The target is an archaeal glyoxalase/bleomycin resistance protein/dioxygenase, possibly a single domain of it.

Target sequence: MILDQPHQLLHVSLYFEFDNLDKLFETITEREVKIIHPIIEHAWGQRGFRIYDPDDHIIEISETMEAVILRLHNQGWTIDEIKKASMMPEDFIKMTLQKRA

Starting nanobody, numbered sequentially along the chain: QVQLQESGGGSVQPGGSLTLSCAASGYTDSIHAMGWFRQAPGKENEGVAAINTGDGSTTYADSVKGRFTISRDNAKDTVYLRMNSLKPEDTAIYYCASKVYDPRLGYYYNYWGQGTQVTVSS

A model of the two together, with the target as the first chain:
């Protein structure tokens, strides 16, 4: 994966349905991959990290918002609390919980 | 695509103020939230502040509440982080981030800026 533009910051986003970001990060750190930063949590609750690919382009790897919602729900948060914390529409939250919770 | 450009970083003494800007370009109608996170040497990364572009609600890390204010200029697709009462521990690279919905794929994506350095030192 290579961007076709000469940008100062290049990225490709990878998204995970199964809320396995910690396991993926652990797997990547066991290999000789250049880590830009470890897992961070955005102010809207979404977690992610960045690495370099073999050509030193930046890859961003992040949770899906469904994974964020499920994590907060499993921690006991109400729909209203999840809506405020995740900045996601209530309909999206309810749909996610109906399908996955 | 969404591109983010930060500006306004620099050096300031403790107790001082700076305002960071983040200008979004491209398919900005798809942006549902914008915010900031920071990376300091020897510290864990942290989300700092975010604003919901739909209803204008904001959230802040406890470490910056009362000192930092995030705001948005809807006409320019720009968010600002006004940082007051700066402390040496606020020294970091500050990254703008956006939460973007792609209706063709049904996913939310992040786009991150390149970062701007803020240094607070005596």
């Amino acid at each position: 994966m290579i961007l076709d533009q000469p940008h100062q910051l290049l990225h490709v986003s990878l998204y995970f349905e199964f809320d396995n970001l910690d396991k993926l990060f652990e797997t990547i750190t066991e290999r000789e991959v250049k880590i830009i930063h470890p897992i961070i949590e955005h102010a809207w609750g979404q977690r992610g990290f960045r690495i370099y690919d073999p050509d030193d382009h930046i890859i961003e790897i992040s949770e899906t918002m469904e994974a964020v919602i499920l994590r907060l729900h499993n921690q006991g948060w109400t729909i209203d609390e999840i809506k405020k914390a995740s900045m996601m529409p209530e309909d999206f939250i309810k749909m996610t919980l109906q399908k996955r919770a | 695509q969404v591109q983010l450009q930060e500006s306004g970083g620099g050096s300031v003494q403790p107790g001082g103020s700076l305002t960071l800007s983040c200008a979004a370009s491209g398919y900005t109608d798809s942006i549902h939230a914008m915010g900031w996170f920071r990376q300091a040497p020897g510290k864990e990364n942290e989300g700092v502040a975010a604003i919901n572009t739909g209803d204008g609600s904001t959230t802040y890390a406890d470490s910056v509440k009362g000192r930092f204010t995030i705001s948005r200029d809807n006409a320019k697709d720009t968010v600002y982080l006004r940082m007051n009462s700066l402390k040496p521990e606020d020294t970091a690279i500050y990254y703008c981030a956006s939460k973007v919905y792609d209706p063709r794929l049904g996913y939310y994506y992040n786009y991150w800026g390149q970062g701007t350095q803020v240094t607070v030192s005596s």

Every structure and every effect on binding described here came from computation, not experiment.

## Step 1: A50Y

I'd call A50Y a heavy loser for predicted binding against the baseline, the best design so far and at this point the starting nanobody. The binder's A50, in CDR2, had nestled against target A43, W44 and M87. With tyrosine there, the complex could not be modelled reliably, which suggested little room for a ring.

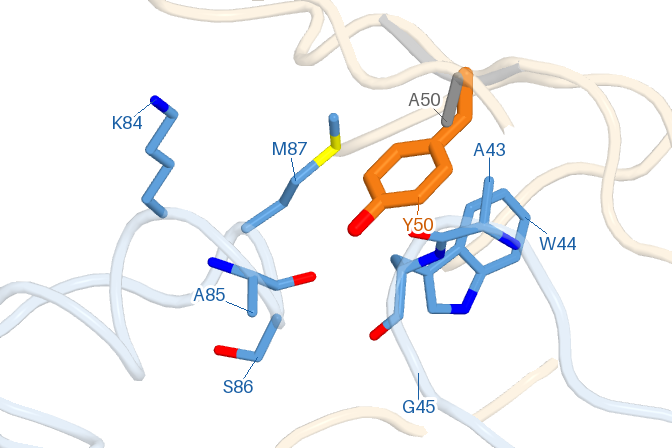
A50Y laid onto the baseline pose, with the old side chain gray, the new one orange and target residues, including A43, W44 and M87, blue. Only one of the repeated predictions is pictured each time, with dashes for its possible hydrogen bonds; only those that persist from model to model count as bonds in the text.

## Step 2: A50L

The modelled grip of the A50L variant loosened sharply. Leucine should have suited the nonpolar surface of target A43, W44 and M87, yet no convincing pose emerged. Being hydrophobic was apparently not enough in a space that fitted a methyl group.

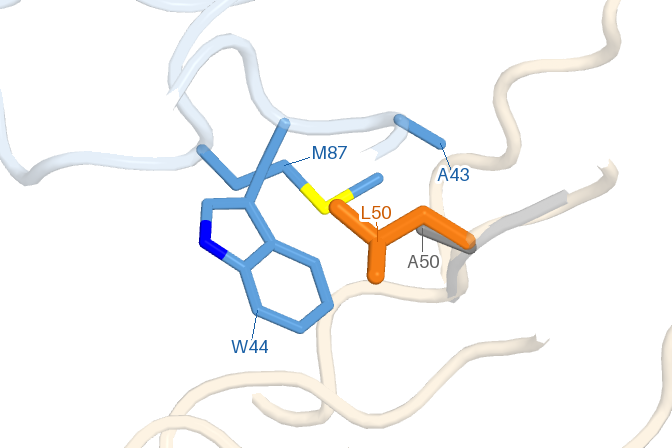
A50L laid onto the baseline pose, beside target A43, W44 and M87.

## Step 3: K99W

Swapping in K99W gave a weaker predicted binder. In CDR3, K99 had lain against target W44 and M88 and hydrogen-bonded to the backbone of S86. Lysine offers a flexible, greasy stem with a polar tip, which a rigid indole probably could not imitate. The variant's placement was uncertain.

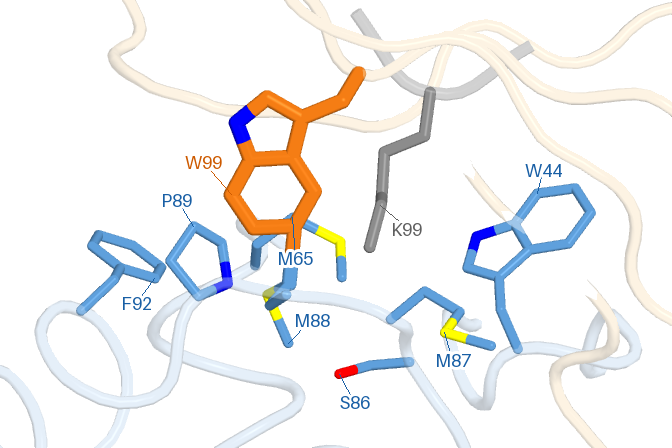
K99W with target residues including W44, S86 and M88.

## Step 4: A97W

For A97W, expected binding was much weaker than the baseline's. The small CDR3 alanine had rested on target W44, and the variant found no dependable pose. I suspect a second tryptophan crowded that spot.

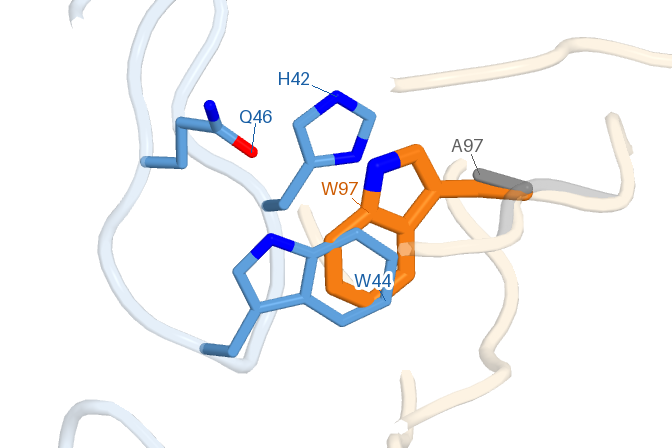
A97W laid onto the baseline pose, near target H42, W44 and Q46.

## Step 5: K99P

The calculation placed K99P below the baseline. Proline could neither reach as far along target W44 and M88 nor donate lysine's hydrogen bond to S86, and it may have constrained CDR3. No trustworthy pose was available to separate these explanations.

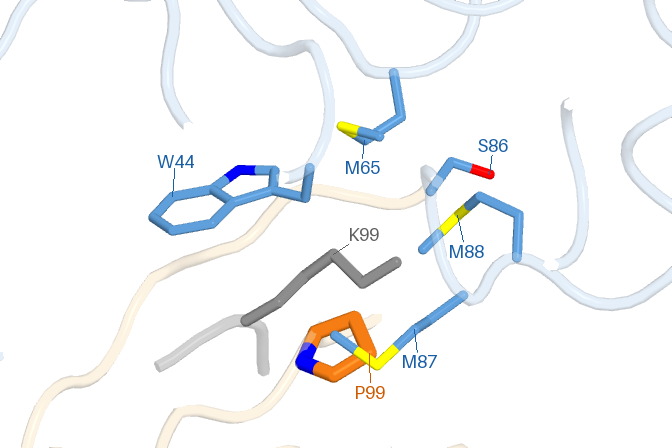
K99P with target residues including W44, S86 and M88.

## Step 6: N52E+K99E

N52E+K99E was a big loser for predicted binding. N52, in CDR2, had touched target M87, while K99 supplied the bond to the S86 backbone. Glutamate is a poor partner for methionine or a backbone carbonyl, but with two substitutions and no reliable pose, I could not blame either alone.

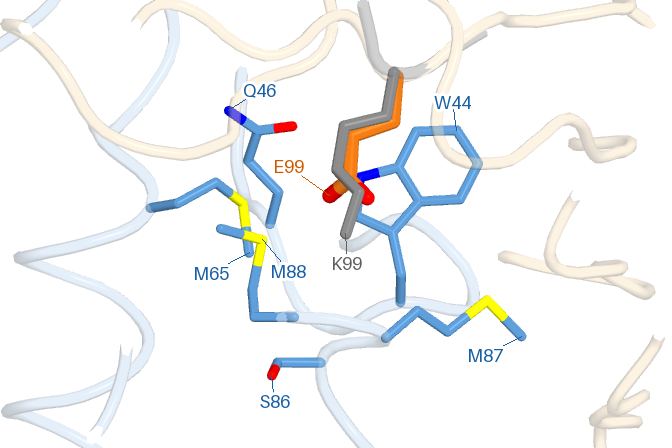
K99E laid onto the baseline pose, near target W44, S86, M87 and M88.

## Step 7: A33L+A50E

With A33L+A50E, the computed grip loosened greatly. A33, in CDR1, had only grazed target W44 and M87, the same patch that A50 sat against. The variant could not be placed with confidence. Added bulk, a buried charge or both might have been responsible.

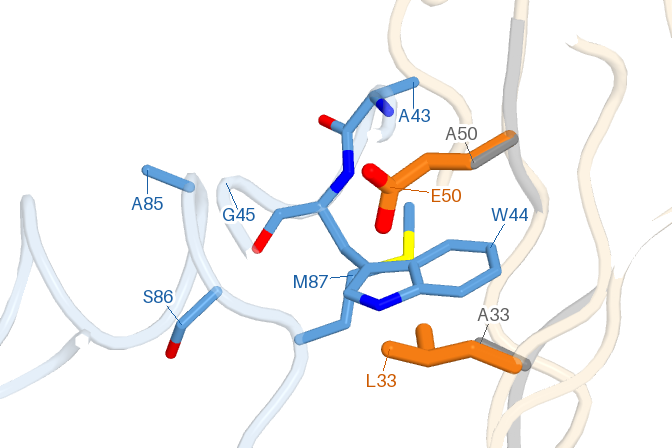
A50E and A33L laid onto the baseline pose, near target A43, W44 and M87.

## Step 8: A50W

Putting in A50W left the binder weaker in the prediction. Again, alanine's fit against target A43, W44 and M87 gave way to an unresolved pose. Tryptophan cost less than leucine or tyrosine, so the penalty did not simply track size, but every replacement tried here was larger than alanine and none helped.

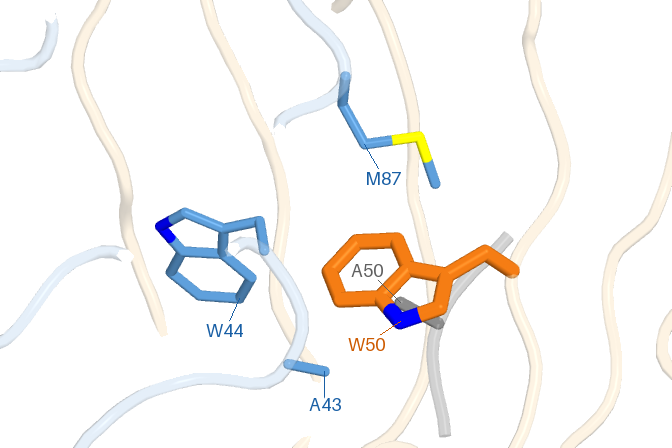
A50W beside target A43, W44 and M87.

## Step 9: T59V+A97D

For T59V+A97D, predicted binding was stronger, and this variant became the baseline. In CDR2, V59 kept threonine's contacts with target A43 and M87 and added K84. D97 stayed against target W44 and gained a hydrogen bond to H42. The pose shifted, and the binder's framework F37 lost touch with H42.

Both substitutions made chemical sense: valine replaced a hydroxyl with a methyl beside a largely nonpolar patch, and aspartate offered histidine a compact polar partner. Since they arrived together, I could not divide the credit.

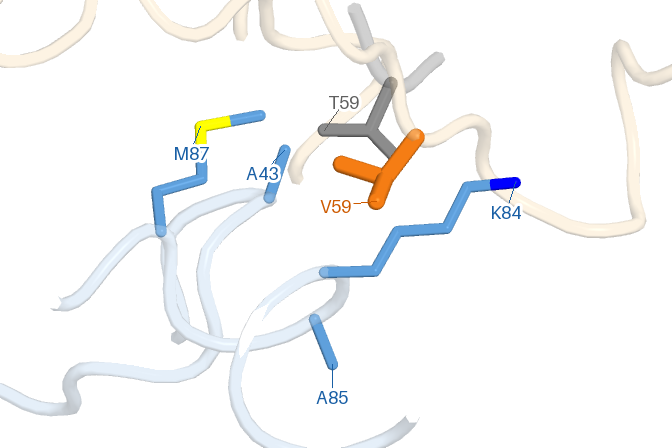
T59V with target A43, K84, A85 and M87.

## Step 10: D97A+N110D

The calculation put D97A+N110D far below the new baseline. Both D97 and its CDR3 neighbour N110 had hydrogen-bonded to target H42, and N110 also to Q46. The pair of substitutions removed one carboxylate and introduced another near target E60, where repulsion was plausible. No credible pose remained to show which mattered more.

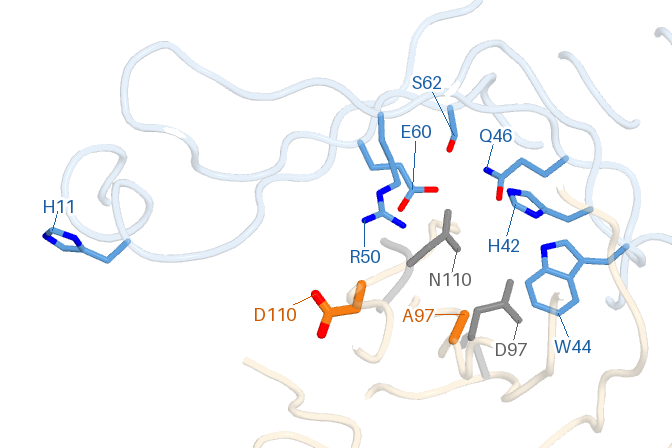
N110D and D97A with target residues including H42, W44, Q46 and E60.

## Step 11: A33P

I'd call A33P a loser for modelled binding. Proline touched target W44 and M87 just as alanine had, but contacts changed elsewhere. The binder's H32 gained a hydrogen bond to the M87 backbone and N110 one to E60, while K99 lost its bonds to the backbone of S86 and M87, and Y108 left target M65. Disturbing those CDR3 contacts may have outweighed the gains.

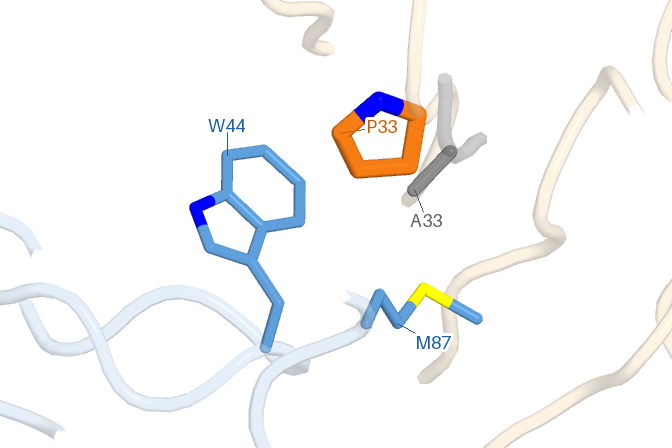
A33P beside target W44 and M87.

## Step 12: D97N

The predicted grip of the D97N variant loosened. Aspartate had bonded to target H42 and leaned on W44, whereas asparagine held no consistent contact and the binder adopted a different pose. The two side chains are nearly the same shape, so I inferred that the carboxylate itself mattered.

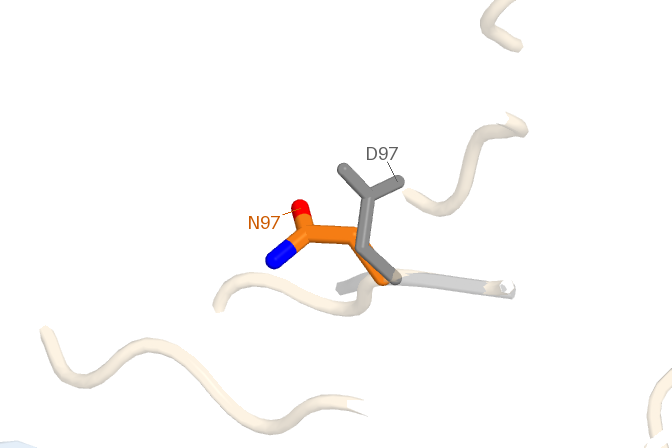
D97N, with the old binder laid onto the new pose and no target residue near enough to draw.

## Step 13: Y107V+N110W

Swapping in Y107V+N110W produced a weaker computed binder. CDR3 position 107 traded target Y15 for E17. W110 gave up asparagine's hydrogen bonds to H42 and Q46, but spread across I40, H42, Q46 and G48 and bonded to S62. The binder's F37 also regained H42, and Y108 made a backbone hydrogen bond to Q46. These broader contacts did not explain the decline, and neither substitution was tested alone.

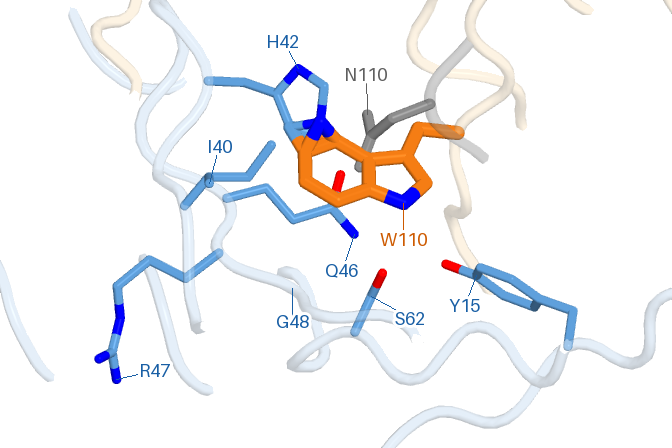
N110W with target residues including I40, H42, Q46, G48 and S62.

## Step 14: N52L

For N52L, expected binding fell short of the baseline's. Leucine met target M87 as asparagine had, but the binder's V59 lost its own contact with that methionine. The extra hydrophobic surface found no new partner and may have got in its neighbour's way.

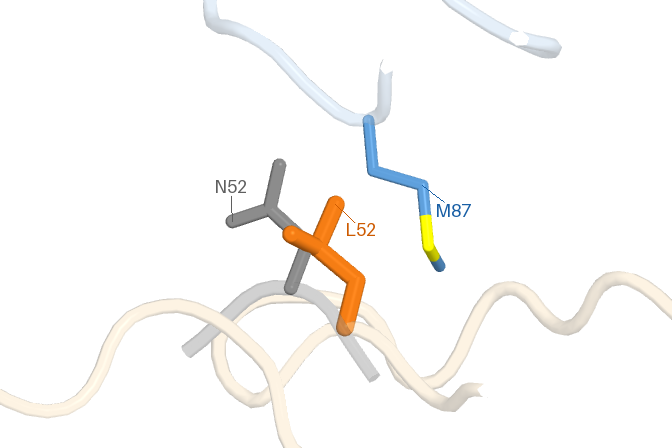
N52L beside target M87.

## Step 15: S57R+Y111G

The prediction ranked S57R+Y111G below the baseline. S57, in CDR2, had only brushed target M87, and arginine reached out to hydrogen-bond with the K83 backbone. In CDR3, Y111 had held no persistent contact, and glycine merely skimmed target R50 and E60. The pose shifted and the binder's F37 regained H42. The contacts gave no clear reason for the loss, though glycine may have made the loop floppier.

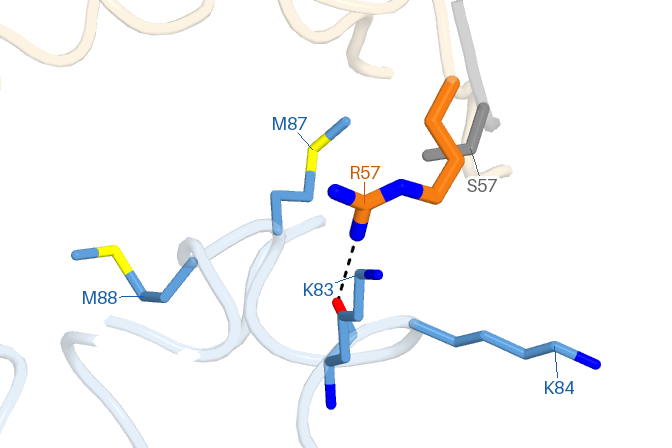
S57R with target K83, K84, M87 and M88.

## Step 16: N52P

N52P was a loser for predicted binding. Proline retained asparagine's contact with target M87, so the contacts left the result unexplained. As with leucine, a nonpolar replacement did not pay here.

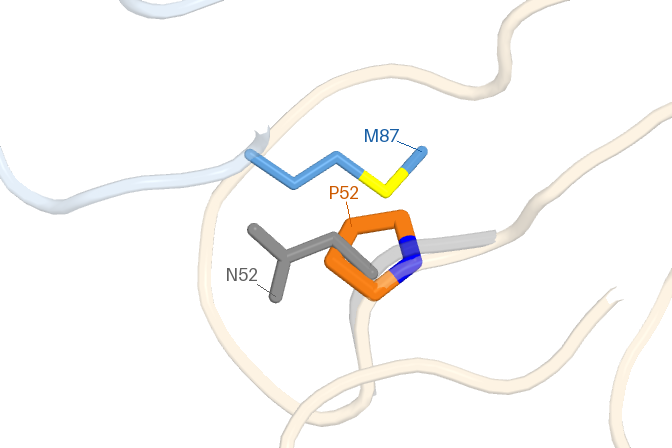
N52P beside target M87.

## Step 17: N110I

The modelled grip of the N110I variant tightened, and it became the baseline. Asparagine's hydrogen bonds to target H42 and Q46 gave way to packing against H42, W44, Q46 and E60, with backbone hydrogen bonds to R50 and E60. Elsewhere on the binder, F37 recovered H42, Y108 gained a backbone bond to Q46, and A50 exchanged W44 for A43.

My reading was that a compact, branched side chain fitted against the rings and the carbon stems of these target residues while positioning the main chain to make the polar contacts.

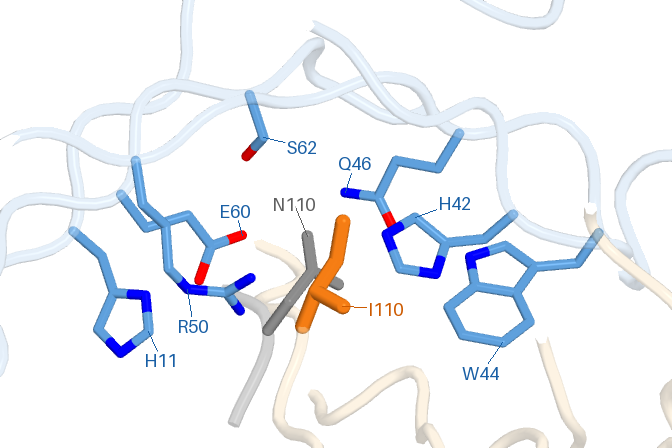
N110I with target residues including H42, W44, Q46, R50 and E60.

## Step 18: S57A+D97N

With S57A+D97N swapped in, the binder ended up far weaker in the prediction. A57 skirted target M87 much as serine had. N97 lost aspartate's hydrogen bond to H42 and its packing on H42 and W44, and the binder took up another pose. This echoed D97N alone, although a contribution from S57A could not be excluded.

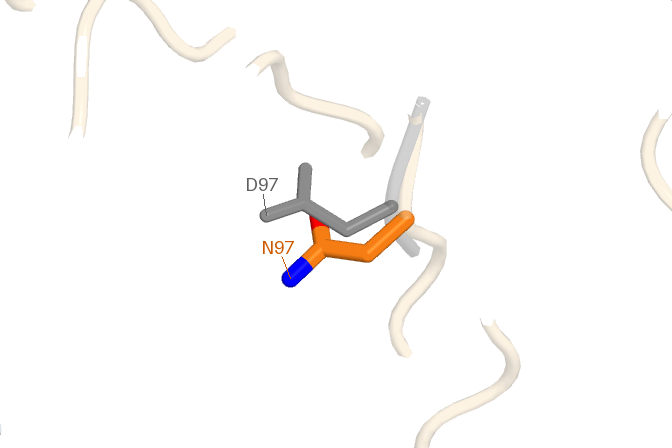
D97N, with the old binder laid onto the new pose and no target residue within drawing range.

## What the target wants

The best design carried T59V+A97D+N110I. Its predicted binding was far better than the starting nanobody's, though confidence in the modelled interface was only moderate.

Final sequence: QVQLQESGGGSVQPGGSLTLSCAASGYTDSIHAMGWFRQAPGKENEGVAAINTGDGSTVYADSVKGRFTISRDNAKDTVYLRMNSLKPEDTAIYYCDSKVYDPRLGYYYIYWGQGTQVTVSS

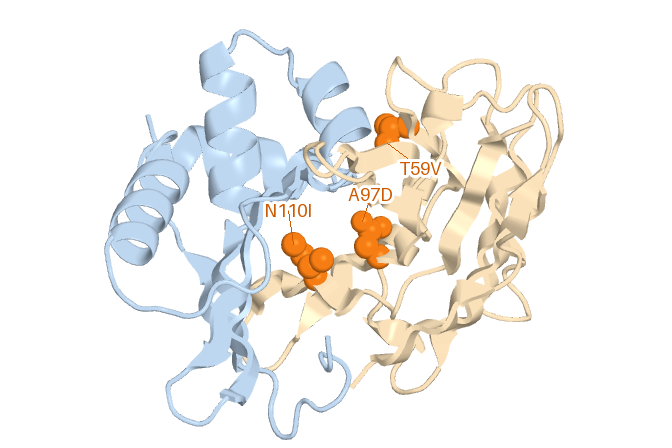
The final complex, with the target pale blue, the binder pale orange and the side chains that differ from the start as orange spheres.

Around target H42, W44 and Q46, the predictions favored aspartate at binder position 97, bonded to H42, and a compact hydrophobic isoleucine at 110. Along target A43 and K84 to M88, they favored a small alanine at 50, asparagine at 52, valine at 59 (introduced only together with D97), and lysine at 99 to reach the backbone of S86 and M87. The binder's framework F37, N45 and W112 and its CDR3 tyrosines completed the modelled interface, though they were largely untested.

The predictions argued against enlarging position 50, replacing K99, putting tryptophan or asparagine at 97, leucine at 52, or proline at 33 or 52. Overall, they favored modestly sized side chains that fitted this surface while preserving the hydrogen bonds made by D97 and K99.